# Fitting a nanobody to a redoxin surface

How can a binder grip a surface where charged groups sit among aromatic rings? Acids and bases give up water only at a cost, so they need well-placed partners, while the rings favor close nonpolar packing. This is the problem posed by our site on a redoxin domain-containing protein, and the binder is a nanobody (VHH). Nothing here is measured in a laboratory: the structures are computed, and each effect is judged by how a prediction model scores the interface.

Target sequence: MEVKGLYWLKDNYIKPYDIDEGKRIIMCGVPGAFTENCTYEHLPGFVSKLDKLKELGIDKVVFVSVNDAYVMWTWNKMHGHKDIDSVSDPIAEFAKSKKKDLDWGKTFGVRSSRYAYLWENGKIVKEFKDPYIDGVIKEL

Starting nanobody: EVQLVESGGGLVQAGGSLGLSCSASGLTVSDSINGWYRQAPGKQREFVARINTDGDTTYADTVKGRFTISRDNAKNTVYLQMNSLKPEDTAVYYCSSFGEADISYWGQGTLVTVSS

Folding the sequences together gives this model.
């Protein structure tokens, strides 16, 4: 199922991102790749607990930001994990549809807030109150 | 300039209690995600507790039920109440704040030693 406004780098091309309707998926929105908290706290937290998430019935973890798909791919390559999908919301269309867009002025532009969703059967069924790994696990 | 200053650390007997404070200047704690982390000698820094902008709290499993994070917005201060302390709680405790532009701020830490 294609998610409107989301793209990723796949096989050397930027393609629409499809969510697997048969899977339980955690989608994490972040303000930006390579920013300090995203890079050294949020993403590594999920990387460190991928096995735990699988035990809890989670099939896929997805990270989303407004950076373009090349930046997101590179960020995940450097700091993430091969089993995490890195996805671009390049005009904040997805974030805006969820009222998660933020205007950080001329220096950062429009970004997303930090969020975490649970997808089941191709639908968002839950928004986690604390989007970091320990908060997500608390509510699973 | 943003500063976070921890206080309240010290030596305490196992089973005892200790309250930590984190005074902030240069940022507003109610607009930030605030947390406590700890680092024991020879170990990596680990998550202890977090309070988000809405006031929701999250705890590491190792401290749940014993530790409480709270915030006093008028004093611009974040607290960690630690009860039923164990020797394995011995660590340097750091407060953190995640502000605008996803910048992380950290205090210099306060040592908590729990003796048996």
């Amino acid at each position: 199922m294609e998610v409107k406004g989301l793209y990723w780098l796949k096989d050397n091309y930027i393609k629409p991102y499809d969510i697997d309707e048969g899977k339980r998926i955690i989608m994490c929105g972040v303000p930006g790749a390579f920013t300090e908290n995203c890079t050294y706290e949020h993403l590594p937290g999920f990387v460190s607990k991928l096995d735990k998430l699988k035990e809890l019935g989670i099939d896929k973890v997805v990270f989303v930001s407004v950076n373009d798909a090349y930046v997101m791919w590179t960020w995940n390559k450097m700091h993430g994990h091969k089993d995490i999908d890195s996805v671009s919301d390049p005009i904040a269309e997805f974030a805006k549809s969820k009222k998660k867009d933020l205007d950080w002025g001329k220096t950062f532009g429009v970004r997303s807030s930090r969020y975490a969703y649970l997808w089941e059967n191709g639908k968002i069924v839950k928004e986690f109150k604390d989007p970091y790994i320990d908060g997500v696990i608390k509510e699973l | 300039e943003v500063q976070l200053v921890e206080s309240g650390g010290g030596l305490v007997q196992a089973g005892g209690s200790l309250g930590l404070s984190c005074s902030a200047s240069g940022l507003t704690v109610s607009d930030s995600i605030n947390g406590w982390y700890r680092q024991a000698p020879g170990k990596q820094r680990e998550f202890v507790a977090r309070i988000n902008t809405d006031g929701d709290t999250t705890y590491a499993d190792t401290v749940k039920g014993r530790f409480t994070i709270s915030r006093d917005n008028a004093k611009n201060t974040v607290y960690l109440q630690m009860n039923s302390l164990k020797p394995e709680d011995t660590a340097v405790y750091y407060c953190s704040s995640f502000g605008e532009a996803d910048i992380s701020y950290w205090g210099q830490g306060t040592l908590v030693t729990v003796s048996s």

Numbering runs sequentially along each chain, not by an antibody scheme. Each step modifies the baseline, the best design so far.

## 1. N52->D/S104->H

In the nanobody's CDR2, N52 hydrogen-bonds to the backbone of target K129. In CDR3, S104 rests against target E36 and bonds to it through its own backbone.

Predicted binding is reduced, and the baseline stays. The model cannot place the variant reliably, so the new charge and the bulkier ring remain equally suspect.

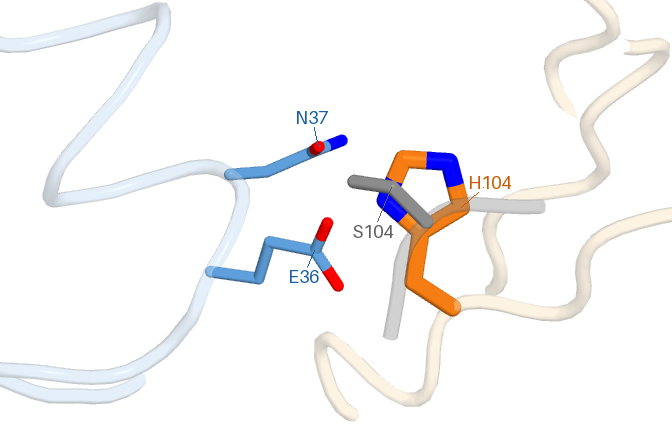
S104->H near target E36 and N37, with the old side chain gray, the new one orange and target residues blue. Each close-up shows one of several predicted models, with close polar atoms joined by dashes; the text counts only contacts that most of the models share.

## 2. I33->F/R50->G

Nanobody I33, in CDR1, packs against target Y132. R50, in CDR2, lies against Y132 and D130 of the target and forms a salt bridge with the latter.

The pair ranks lower and is dropped. No dependable pose emerges. Glycine can supply neither arginine's charge nor its packing, a plausible cause, though the phenylalanine may contribute.

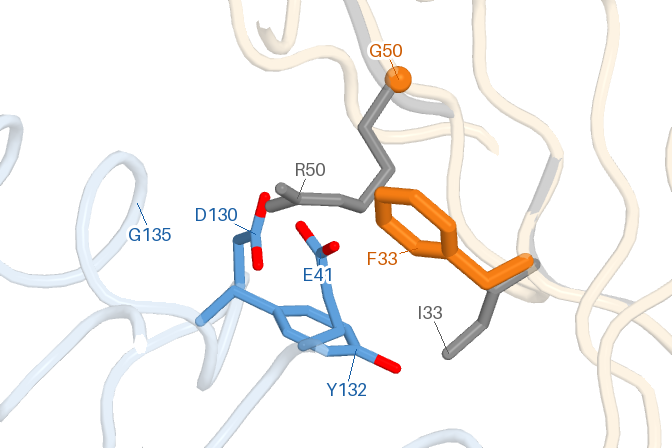
R50->G/I33->F laid onto the baseline pose, with target E41, D130, Y132 and G135.

## 3. R50->H/T57->E/S104->R

Nanobody R50 pairs with target D130, T57 in CDR2 makes a backbone hydrogen bond to target K138, and S104 contacts target E36.

This combination is predicted to be damaging and is discarded. Its placement is uncertain. Short, mostly neutral histidine is probably a poor substitute for arginine, but the three effects cannot be separated.

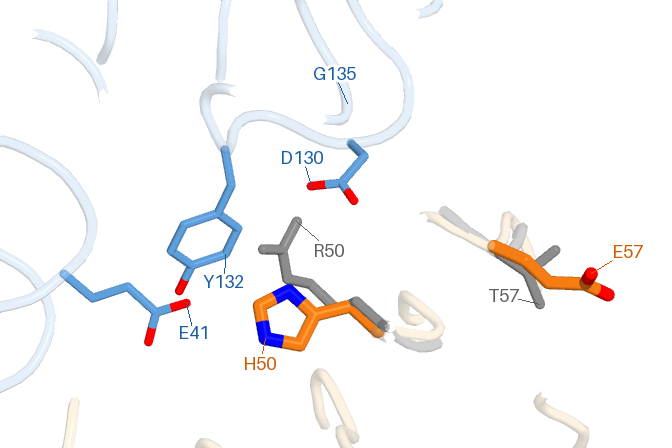
R50->H/T57->E beside target E41, D130, Y132 and G135.

## 4. I33->L/F98->S

Both old nanobody residues touch target Y132, and F98, in CDR3, also packs against target N37.

Predicted binding is improved, giving a new baseline. L33 keeps the Y132 contact, while S98 only grazes N37. Nanobody D56 gains a salt bridge to target K129, and D102 packs on target P31. S104 now hydrogen-bonds to target N37, although its backbone bond to E36 is lost, as is the backbone-to-backbone bond between D102 and N37. Removing the ring may let CDR3 settle differently, but neither replacement is tested alone.

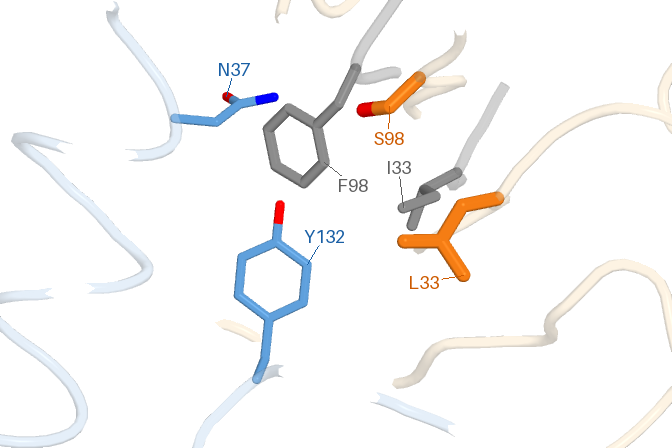
F98->S/I33->L with target N37 and Y132.

## 5. G99->D

Nanobody G99, in CDR3, has no lasting contact with the target.

The variant is inferior by the score and is not kept. D99 finds no steady partner either, and nanobody D102 loses its packing on target T35 and its bond to the C38 backbone. In this setting, the aspartate may disturb the loop without gaining anything in return.

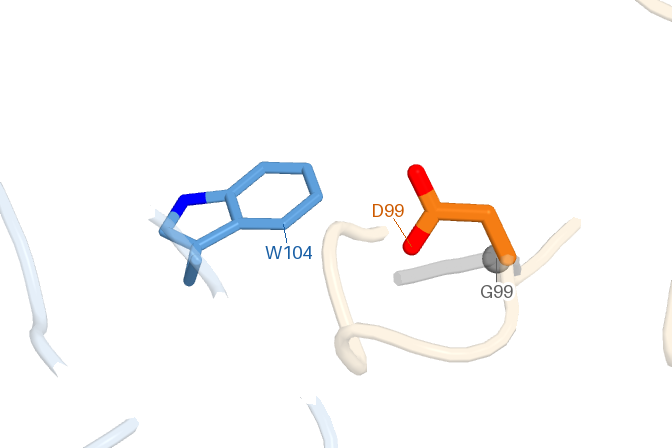
G99->D near target W104.

## 6. R50->P/T58->E

In the baseline, nanobody R50 forms salt bridges with target E41 as well as D130. T58, in CDR2, hydrogen-bonds to D130 and packs against target D134 and G135.

Predicted binding is much weaker, so both replacements are rejected. The model finds no convincing arrangement. Removing a positive charge and adding a negative one among acidic target residues is likely unfavorable, and proline may also strain the backbone.

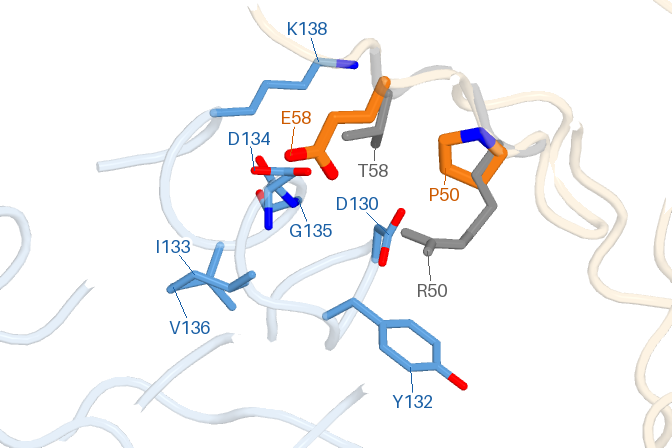
T58->E/R50->P laid onto the baseline pose, with target D130, Y132, D134, G135 and their neighbors.

## 7. S32->Y

Nanobody S32 sits in CDR1 without steadily touching the target.

The replacement is predicted to be advantageous and joins the baseline. Y32 makes no steady contact either, but nanobody E100 now packs against target L102. The effect may be indirect, through the shape of CDR3, since the tyrosine's own target contacts offer no explanation.

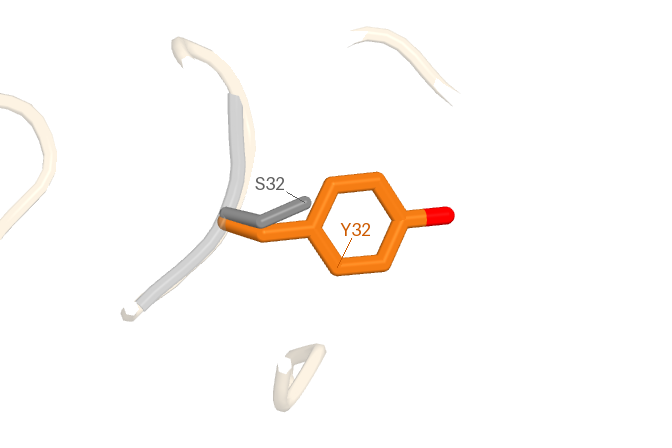
S32->Y, with no target residue close enough to be drawn.

## 8. R50->S/T57->D

Nanobody R50 bridges target E41 and D130, while the T57 backbone bonds to target K138.

This variant ranks far lower and is set aside, with no trustworthy pose. Serine is too short to span the acids and has no charge to offer them, though the added aspartate could share the blame.

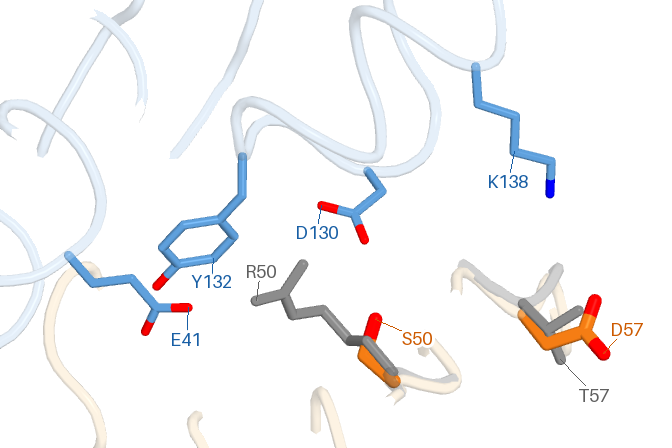
R50->S/T57->D laid onto the baseline pose, with target E41, D130, Y132 and K138.

## 9. R50->K

This replacement keeps the positive charge with which nanobody R50 engages target E41 and D130, beside Y132.

Predicted binding is sharply reduced, and arginine stays. The lysine variant cannot be positioned with confidence. Charge alone therefore seems insufficient: arginine's flat guanidinium group can donate hydrogen bonds in several directions and lie against a ring, which lysine's compact amine does less well.

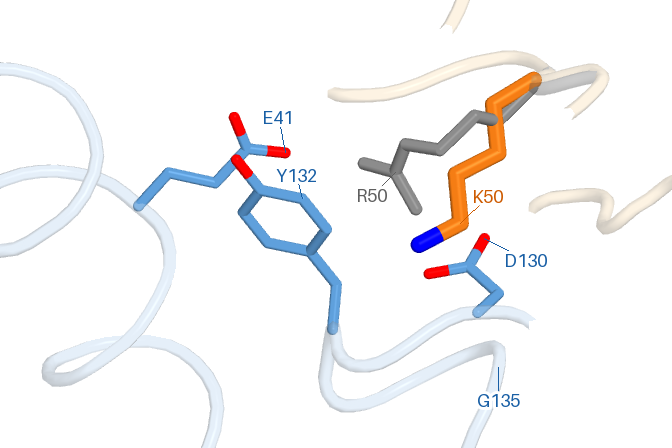
R50->K laid onto the baseline pose, with target E41, D130, Y132 and G135.

## 10. L33->W

Nanobody L33 packs against target Y132.

Tryptophan is superior by the score and is carried forward. It contacts target D130 and P131 instead of Y132. In this pose, its broad ring probably reaches a stretch of surface that leucine cannot cover.

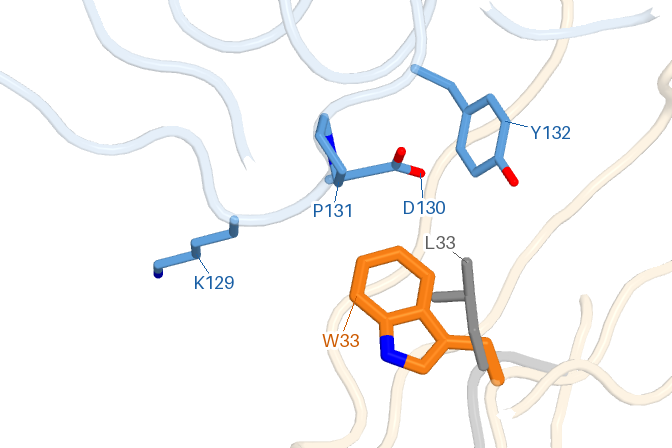
L33->W with target K129, D130, P131 and Y132.

## 11. R50->Q

Nanobody R50 still pairs with target E41 and D130 and packs on Y132.

Glutamine is predicted to be highly damaging, leaving the baseline as it is. No reliable complex results. An amide can donate hydrogen bonds, but it apparently lacks the reach and charge that this acidic patch calls for.

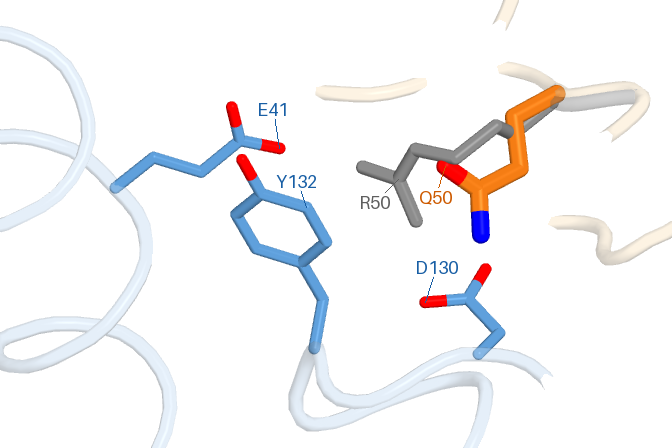
R50->Q laid onto the baseline pose, with target E41, D130 and Y132.

## 12. T57->S/T58->S

Each nanobody threonine loses a methyl group. T57 bonds through its backbone to target K138, while T58 bonds to target D130 and packs on D134 and G135.

The variant ranks much lower and is abandoned. Both hydrogen bonds survive, and nanobody D61 even gains a salt bridge to target K49. However, position 58 no longer packs on D134 and G135, nor R50 on D130. The methyl groups may provide a snug fit that hydrogen bonds cannot replace, though their separate roles are unresolved.

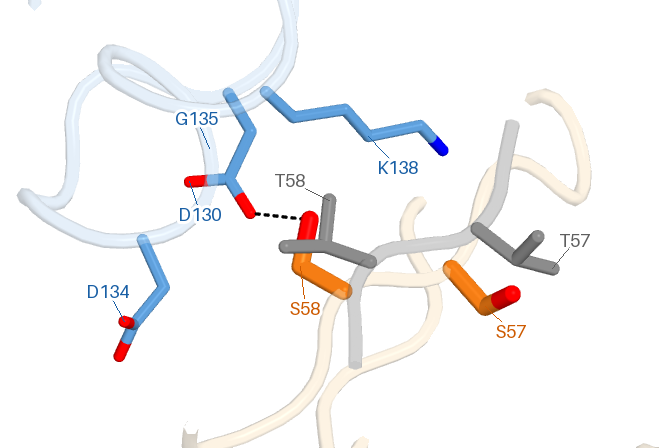
T58->S/T57->S with target D130, D134, G135 and K138.

## 13. R50->K/N52->Q/E100->S

Nanobody R50 holds its salt bridges to target E41 and D130, N52 just brushes target K129, and E100, in CDR3, packs on target L102.

Predicted binding is far weaker, and none of the three is retained. The pose is unresolved. Lysine alone is very costly in step 9, so it may account for this result, which says little about the other replacements.

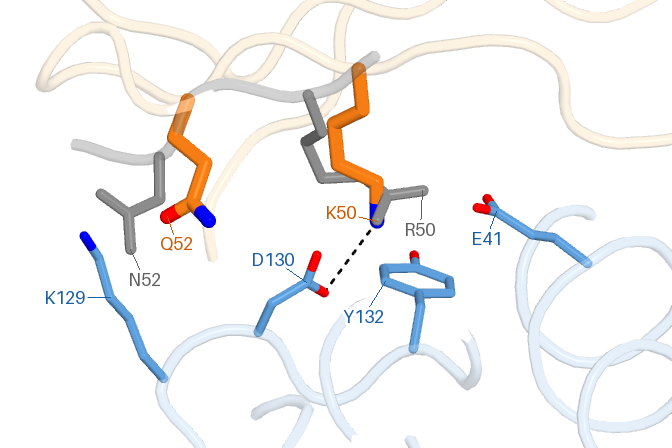
R50->K/N52->Q with target E41, K129, D130 and Y132.

## 14. R50->P/T58->P

Nanobody R50 and T58 both engage target D130, with R50 also reaching E41 and Y132, and T58 touching D134 and G135.

The double proline is markedly inferior by the score and is dropped. The model settles on no credible pose. Both polar side chains are gone, and proline, lacking a backbone NH, may distort the strands flanking the CDR2 turn.

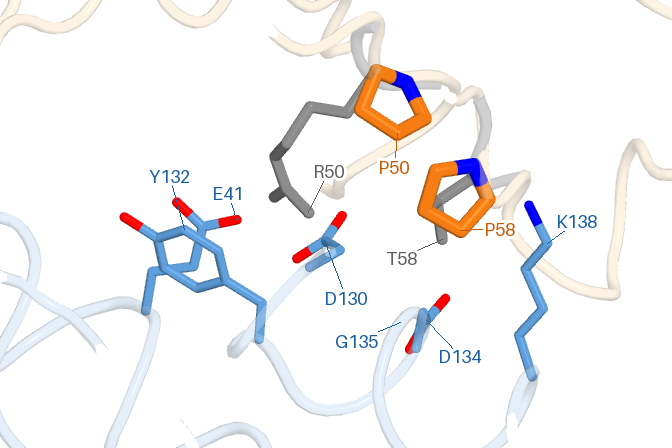
R50->P/T58->P laid onto the baseline pose, with target E41, D130, Y132, D134, G135 and K138.

## 15. T28->I/W33->T/G99->D

Nanobody T28, in CDR1, and G99 have no steady target contacts, whereas W33 packs against target D130 and P131.

Predicted binding is stronger, and this becomes the baseline. The pose shifts. I28 and T33 make no steady contact, but D99 hydrogen-bonds to and packs on target W104. Nanobody framework residue Y37 leaves target E41 to pack on E36 and Y40 and bond to N37, while nanobody F47 leaves target D134.

G99->D alone ranks lower in step 5, so its value probably depends on context. The smaller residue at 33 may permit a pose that gives the aspartate a partner, but no single replacement can be credited.

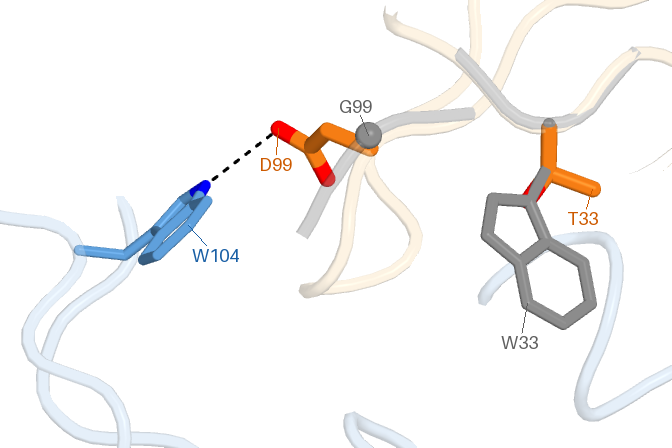
W33->T/G99->D near target W104, with the old binder laid onto the new pose.

## 16. D102->Q

Nanobody D102, in CDR3, packs around target P31, T35, N37 and C38. It hydrogen-bonds to T35, N37 and the backbone of E36, N37 and C38, and forms a salt bridge with target R114.

Predicted binding is greatly reduced, so aspartate remains. The variant has no well-defined placement. A short carboxylate suits backbone NH groups at the start of a helix, especially with an arginine nearby, and longer, neutral glutamine probably cannot reproduce that fit.

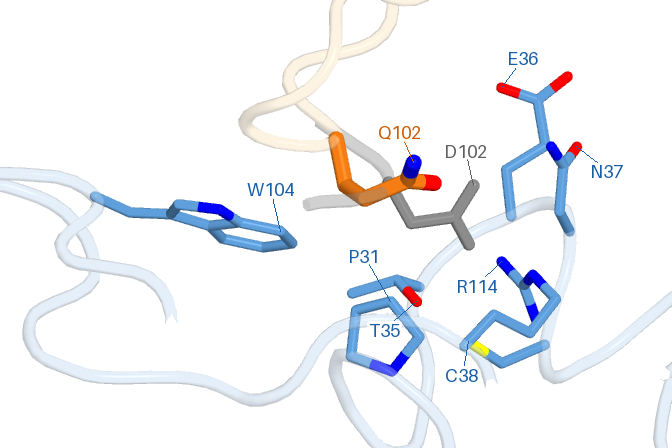
D102->Q with target P31, T35, E36, N37, C38, W104 and R114.

## What this target wants

The best design comes from step 15 and carries T28->I/S32->Y/I33->T/F98->S/G99->D. It ranks far higher than the start, with a confidently predicted interface.

Final nanobody: EVQLVESGGGLVQAGGSLGLSCSASGLIVSDYTNGWYRQAPGKQREFVARINTDGDTTYADTVKGRFTISRDNAKNTVYLQMNSLKPEDTAVYYCSSSDEADISYWGQGTLVTVSS

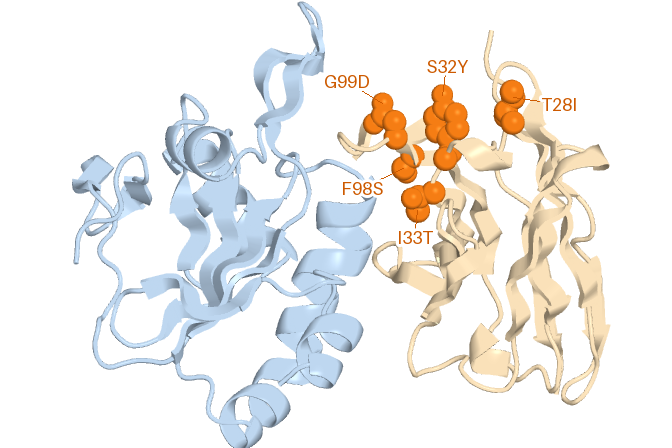
The whole final complex, with the target pale blue, the binder pale orange and side chains that differ from the start as orange spheres.

The predictions favor two nanobody anchors: aspartate at 102, nestled against target T35 through C38 and paired with R114, and arginine at 50, which in the final pose pairs with target E41 and packs on Y132.

Around them, small polar nanobody side chains meet the target's helix, with S96 and S104 bonding to E36 and S98 to N37. Nanobody A101 and I103 supply nonpolar packing against target W104 and F108, while D99 bonds to that tryptophan and E100 touches target L102. The framework contributes too: Y37, R45, F47 and W106 pack along target E36, Y40 and E41, and D61 and K64 pair with target K49 and D134, respectively. Most of these contacts are not tested individually.

The predictions argue against replacing either anchor, even with a similar residue, and against trimming both threonines at nanobody positions 57 and 58. At positions 33 and 99, they favor choosing side chains to suit the pose and checking them in combination.